# A minibinder against a MerR family regulator

The starting design was a 65-residue minibinder that laid two helices against a MerR family transcriptional regulator from Pseudomonadota. None of these binders was made or tested; all structures and binding effects are predictions.

Target sequence: MRRPRSPLHVEAMLDDLWLDMDALCRAAGVDAGWVRMRTAEGLLPAPPLGARDEGRFDAALLRRVRRMALLERDFDAVPELAALVADMEAEIERLRRRLDALAGLGWDEPR

Starting binder: PSLDEEALEAAITFEEVVRESDDVELQQELFDVLEELVEAAKEGDEEEVEELLEEFDEIVEEIKQ

A model of the two together, with the target as the first chain:
């Protein structure tokens, strides 16, 4: 059996890690108001119905929040544009990981 | 910072470094340390996380040279 490829293995190992709101804000350099406003605007996932708190935040959300904050700060992107760019970049990364997995499944030139 | 936070920060750093480097052997070494770091964080082993973070940072600096 082959060793797992790094990108696929990293994502799977992070599934059990999560941040509360304070940790998310520290790691992303934003405040809770920033997060709540963009959640209310539909740019960040809302907590599940019936949740007592604002939820738990995983690696994917941390990457998204960090990316959106950077785009708003450094490129003066409005929040909707920052979210669109973050969505496009995440999709590019998902597609690249799928291509790497296909290469690992024997996607080689015939010889 | 919580152990989960430190592990997540390290994982993001790993992803950035891998994209910028061609040194496959150091990248594999860094991945192995990251894997141990994440497991230590899930176990709540603060001392092991601190030790592994030091090793992680050393390999990152070696890659960037």
């Amino acid at each position: 059996m082959r060793r797992p490829r790094s990108p696929l293995h990293v994502e799977a190992m992070l599934d059990d890690l999560w941040l509360d709101m304070d940790a998310l804000c520290r790691a992303a350099g934003v405040d809770a108001g920033w997060v709540r406003m963009r959640t209310a605007e539909g740019l960040l996932p809302a907590p599940p119905l019936g949740a007592r708190d604002e939820g738990r935040f995983d690696a994917a959300l941390l990457r998204r929040v960090r990316r959106m904050a950077l785009l708003e700060r450094d490129f003066d992107a409005v929040p909707e544009l920052a979210a669109l760019v973050a969505d496009m970049e995440a999709e590019i990364e998902r597609l690249r990981r799928r291509l790497d997995a296909l290469a690992g499944l024997g996607w080689d030139e015939p010889r | 910072p919580s152990l989960d936070e430190e592990a997540l920060e390290a994982a993001i750093t790993f992803e950035e470094v891998v994209r910028e480097s061609d040194d496959v052997e150091l990248q594999q070494e860094l991945f192995d340390v990251l894997e141990e770091l994440v497991e230590a964080a899930k176990e709540g082993d603060e001392e092991e996380v601190e030790e592994l973070l030091e090793e992680f940072d050393e390999i990152v600096e070696e890659i960037k040279q």

On the binder's first helix, Leu8 sat among target Leu14, Leu17, Leu19 and Ala59, while Ile12 met target Leu62, Arg63 and Arg66. Binder Glu5, Glu9 and Glu15 formed salt bridges with target Arg26, Arg66 and Arg63, respectively. The second helix gathered Phe31, Leu34, Glu35 and Val38 around target Met13. Each variant introduced substitutions into the incumbent, the best binder so far.

## Along the two helices

With Asp4Arg, Ala11Met and Val38Ser, the binder was predicted to grip the target far worse. Binder Asp4 had hydrogen-bonded to the backbone of target Trp18, while Ala11 and Val38 had touched target Leu14 and Met13, respectively. The variant could not be placed reliably, leaving the effects of charge reversal, added bulk and added polarity unresolved.

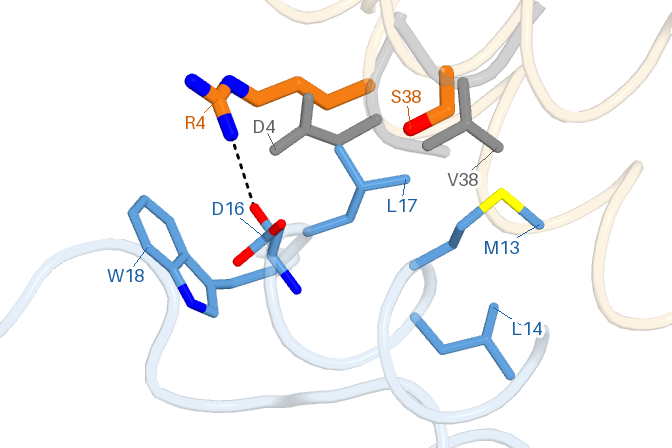
Asp4Arg and Val38Ser are shown near target Met13, Leu17 and Trp18, with old side chains gray, new ones orange and target residues blue. Each close-up shows one of several predicted models, with close polar atoms joined by dashes; the text follows the consensus of the predictions, so the two can differ.

The model suggested that Pro1Tyr, Glu5Met and Ala11Phe left affinity far lower than before. No dependable arrangement emerged, but methionine could not have kept Glu5's salt bridge to target Arg26. Both variants so far had enlarged binder Ala11, so crowding against target Leu14 was another possibility.

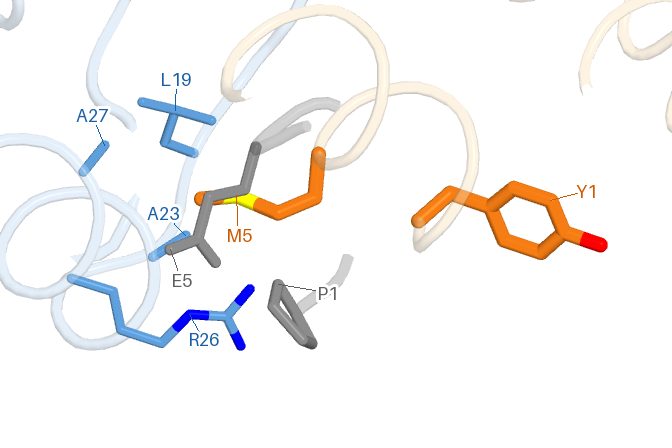
Glu5Met and Pro1Tyr are shown near target Leu19, Ala23 and Arg26.

With Phe31Leu and Glu35Pro in place, predicted engagement was far poorer than the incumbent's. Binder Phe31 had covered target His9, Val10 and Met13, and Glu35 had also touched that methionine. Leucine offers less surface and proline disrupts helices, though the variant's uncertain placement supported neither explanation directly.

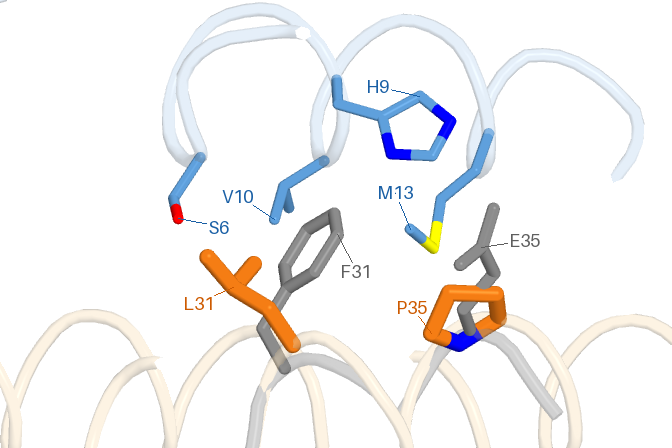
Phe31Leu and Glu35Pro are overlaid on the earlier pose beside target His9, Val10 and Met13.

## The target's arginine-bearing helices

With Ile12Phe, the binder was predicted to grip better, and this variant became the incumbent. The ring met the same target residues as isoleucine had: Leu62, Arg63 and Arg66. It plausibly covered the leucine and the arginines' hydrocarbon stems more fully. Elsewhere, binder Phe14 gained contact with target Leu8, and binder Glu15 with target Val10.

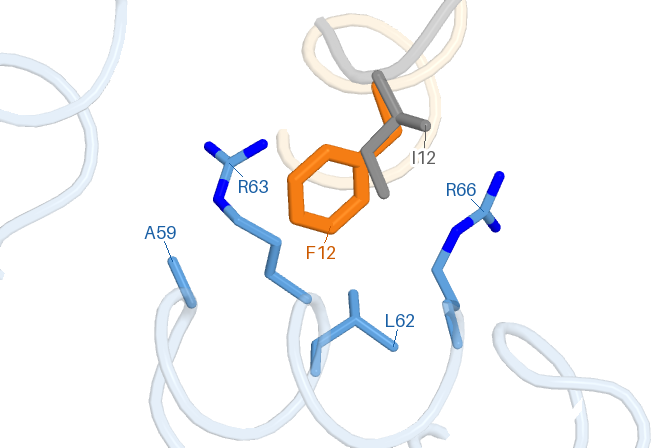
Ile12Phe is shown against target Ala59, Leu62, Arg63 and Arg66.

The model suggested that Glu5Lys and Glu35Phe lowered affinity. Binder Lys5 lay against target Ala23, Arg26 and Ala27, but the salt bridge was gone, and Phe35 simply retained contact with target Met13. Putting a positive charge beside arginine was a likely cost, although the paired substitutions prevented a firm assignment.

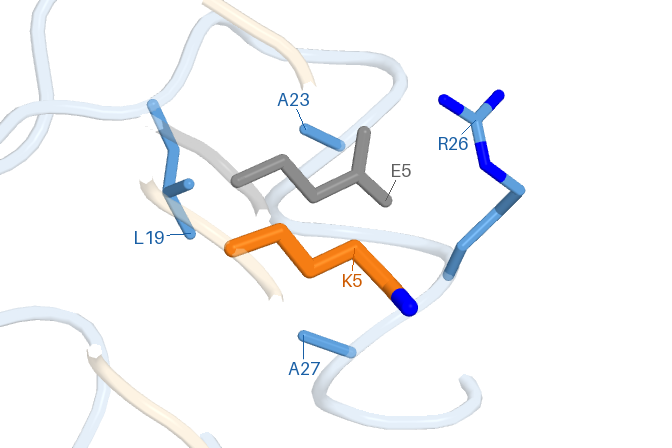
Glu5Lys is shown beside target Ala23, Arg26 and Ala27.

## Around target Val10, Met13 and Leu17

With Asp4Trp, Gln27Asp and Val38Trp in place, the target was engaged far worse in the model. Binder Asp4 and Val38 had rested on target Leu17 and Met13, respectively, whereas Gln27 had only grazed target Leu8. The tryptophans may have been too bulky, but there was no trustworthy pose to inspect.

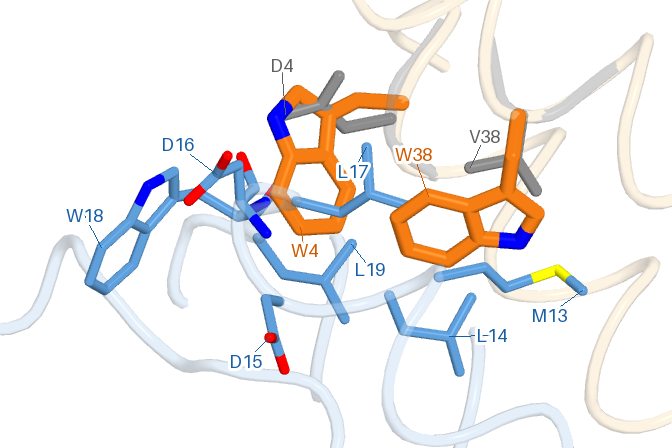
Asp4Trp and Val38Trp are overlaid on the earlier pose near target Met13, Leu17 and Trp18.

With Leu8Ala and Lys42Arg, the predicted grip was far weaker, and the binder's position became uncertain. Alanine would leave much of the target's leucine cluster uncovered. Arginine preserved the charge of binder Lys42, though not necessarily its hydrogen bond to the backbone of target Met13.

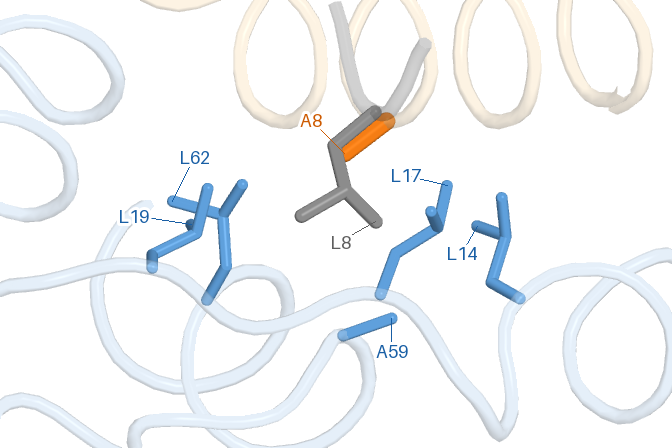
Leu8Ala is shown among target Leu14, Leu17, Leu19 and Ala59.

The model suggested that Phe14Val left affinity lower than before. The binder's ring had lain on target Leu8 and Val10, whereas valine made no lasting contact. Binder Phe31 also lost target Leu8 and Met13. New salt bridges from binder Asp32 and Glu35 to target Arg5 apparently did not repay the lost packing.

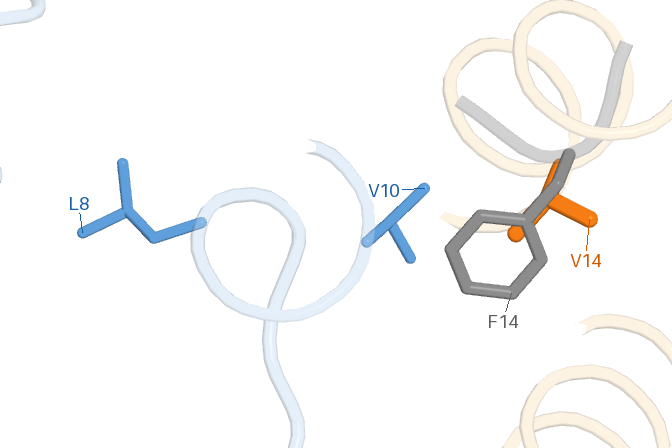
Phe14Val is shown beside target Leu8 and Val10.

With Leu8Lys and Phe31Glu in place, computed engagement fell far below the incumbent's. Both binder positions had faced hydrophobic target residues, including Leu17 and Val10. No convincing pose was found, perhaps because burying charges there would strip away their water without compensation.

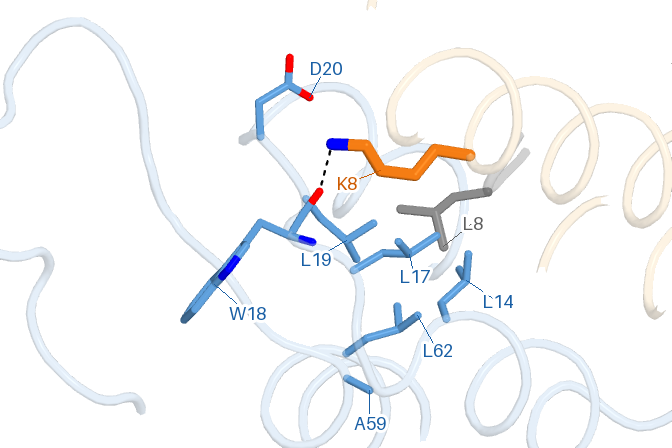
Leu8Lys is shown among target Leu14, Leu17, Leu19 and Leu62.

With Phe12Trp and Phe31Tyr, the binder was expected to grip worse. Binder Trp12 kept target Arg63 and Arg66 but lost Leu62, suggesting that the larger ring fitted less well. Binder Tyr31 retained its packing and added a hydrogen bond to the backbone of target His9, so an extra bond did not guarantee a better design.

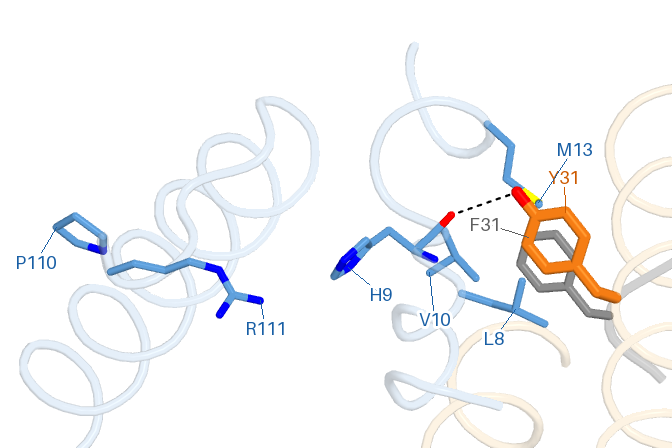
Phe31Tyr is shown near target Leu8, His9, Val10 and Met13.

## The margins of the first helix

The model suggested that Glu9Val and Glu20Gly raised affinity, and both were carried forward. Binder Glu9 had rested on target Ala27, which valine only brushed, and position 20 had no persistent target contact before or after. The contacts did not explain this gain.

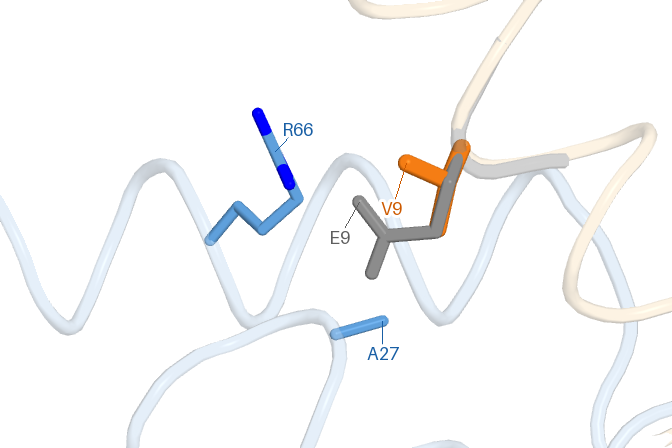
Glu9Val is shown near target Ala27 and Arg66.

With Ala7Arg in place, predicted engagement was far worse than the incumbent's. Alanine had scarcely reached target Leu17; arginine lay against it, paired with target Asp16 and hydrogen-bonded to the backbone of target Met13. However, binder Lys42 lost its own bond to that backbone, and binder Asp4 its bond to target Trp18. The new contacts seemed to displace more valuable ones.

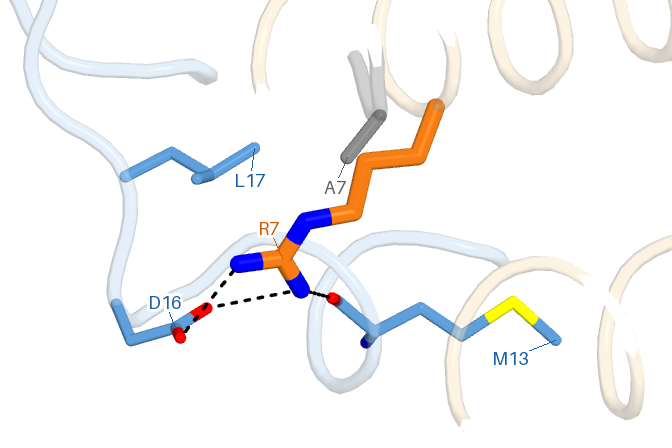
Ala7Arg is shown beside target Met13, Asp16 and Leu17.

## The target's N-terminal loop and leucine cluster

With Phe31Tyr and Val38Ala, the modelled grip weakened. The binder shifted: Ala38 touched target Val10 and Met13, but Tyr31 gave up phenylalanine's packing and merely skimmed target Ser6, Pro7 and His9. Binder Asp4 also lost its backbone bond to target Trp18. Tyr31 had now appeared in two poorer variants, though never alone.

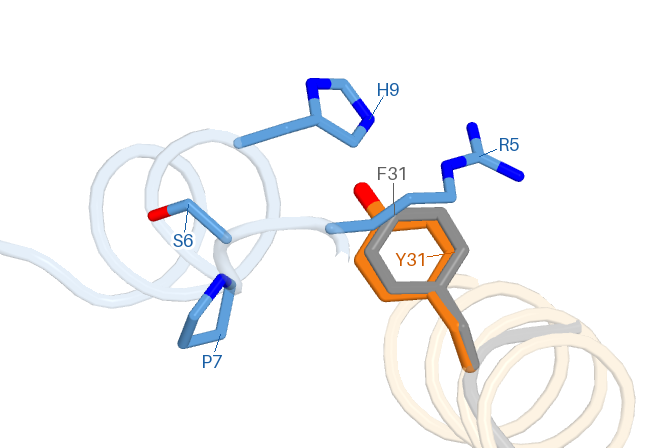
Phe31Tyr is shown near target Ser6, Pro7 and His9, with the old binder overlaid on the new pose.

The model suggested that Leu8Met, Phe14Tyr and Glu35Lys left affinity higher, and all three joined the incumbent. Flexible binder Met8 gave up target Leu14 but added Trp18, Asp58 and Leu62. Binder Tyr14 kept target Val10, exchanged packing on target Leu8 for Pro7, and hydrogen-bonded to that proline's backbone. Binder Lys35 still touched target Met13. The broader packing and new bond were plausible contributors, but no substitution could be credited separately.

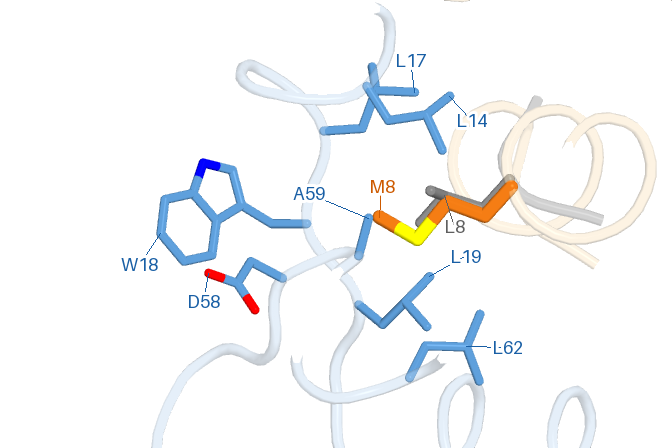
Leu8Met is shown among target Leu17, Trp18, Leu19, Asp58, Ala59 and Leu62.

## Around target Arg26 and Arg63

With Glu5Thr in place, the target was predicted to be engaged less well. Threonine lost the salt bridge to target Arg26 and only glanced off target Leu19, Ala23 and Ala27. Binder Glu16 also lost its bridge to target Arg66. As with the lysine variant, this suggested that glutamate's charge and reach mattered.

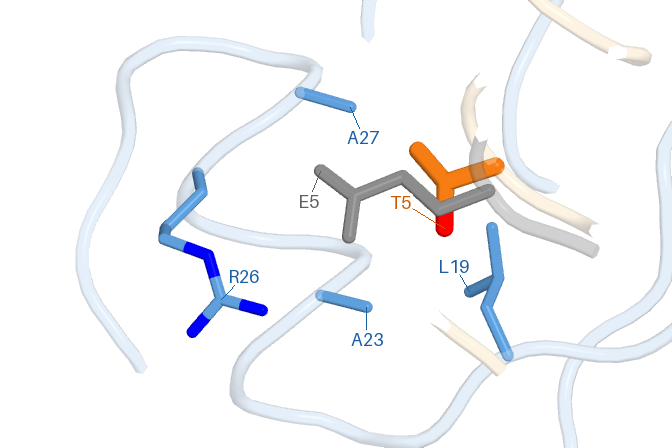
Glu5Thr is shown near target Leu19, Ala23, Arg26 and Ala27.

With Phe12Ala and Glu15His, the predicted grip was about the same, and the incumbent stayed. Binder Ala12 kept target Leu62 and Arg66 but lost Ala59 and Arg63. Binder His15 lacked glutamate's salt bridge to target Arg63 but hydrogen-bonded to target Glu93. Binder Arg19 paired with target Glu89, while also approaching the like-charged target Arg67. Gains and losses may have cancelled.

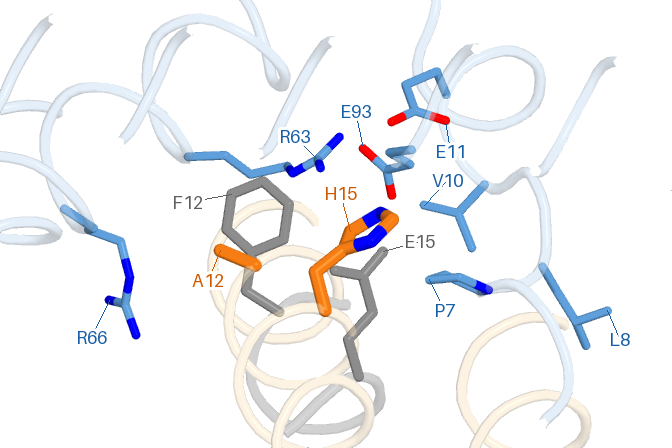
Glu15His and Phe12Ala are shown near target Val10, Arg63, Arg66 and Glu93.

## The whole interface

The best design carried Leu8Met, Glu9Val, Ile12Phe, Phe14Tyr, Glu20Gly and Glu35Lys. It was predicted to bind far better than the start, with a confidently modelled interface.

Final binder: PSLDEEAMVAAFTYEEVVRGSDDVELQQELFDVLKELVEAAKEGDEEEVEELLEEFDEIVEEIKQ

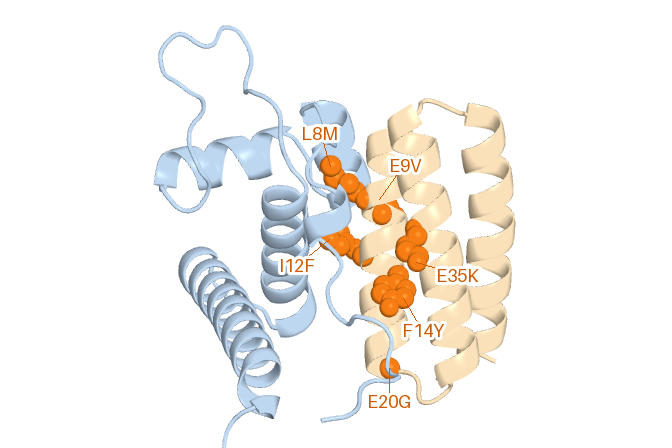
The final complex is shown with the target pale blue, the binder pale orange and the substituted side chains as orange spheres.

The predictions favored a hydrophobic centre on the binder: a long nonpolar side chain at position 8 for the target's leucine cluster, an aromatic ring at 14 beside target Val10, and Phe31 and Val38 around target Met13. At binder position 12, phenylalanine beat isoleucine, although alanine was tolerated alongside His15. Around this centre, they favored Glu5 facing target Arg26, with binder Asp4 and Lys42 bonding to the target's backbone.

They disfavored arginine at binder position 7, threonine at 5 and valine at 14. On the weaker evidence of combined substitutions, they also argued against shrinking position 8, charging 8 or 31, adding bulk at 4, 11 or 38, and putting proline in the second helix.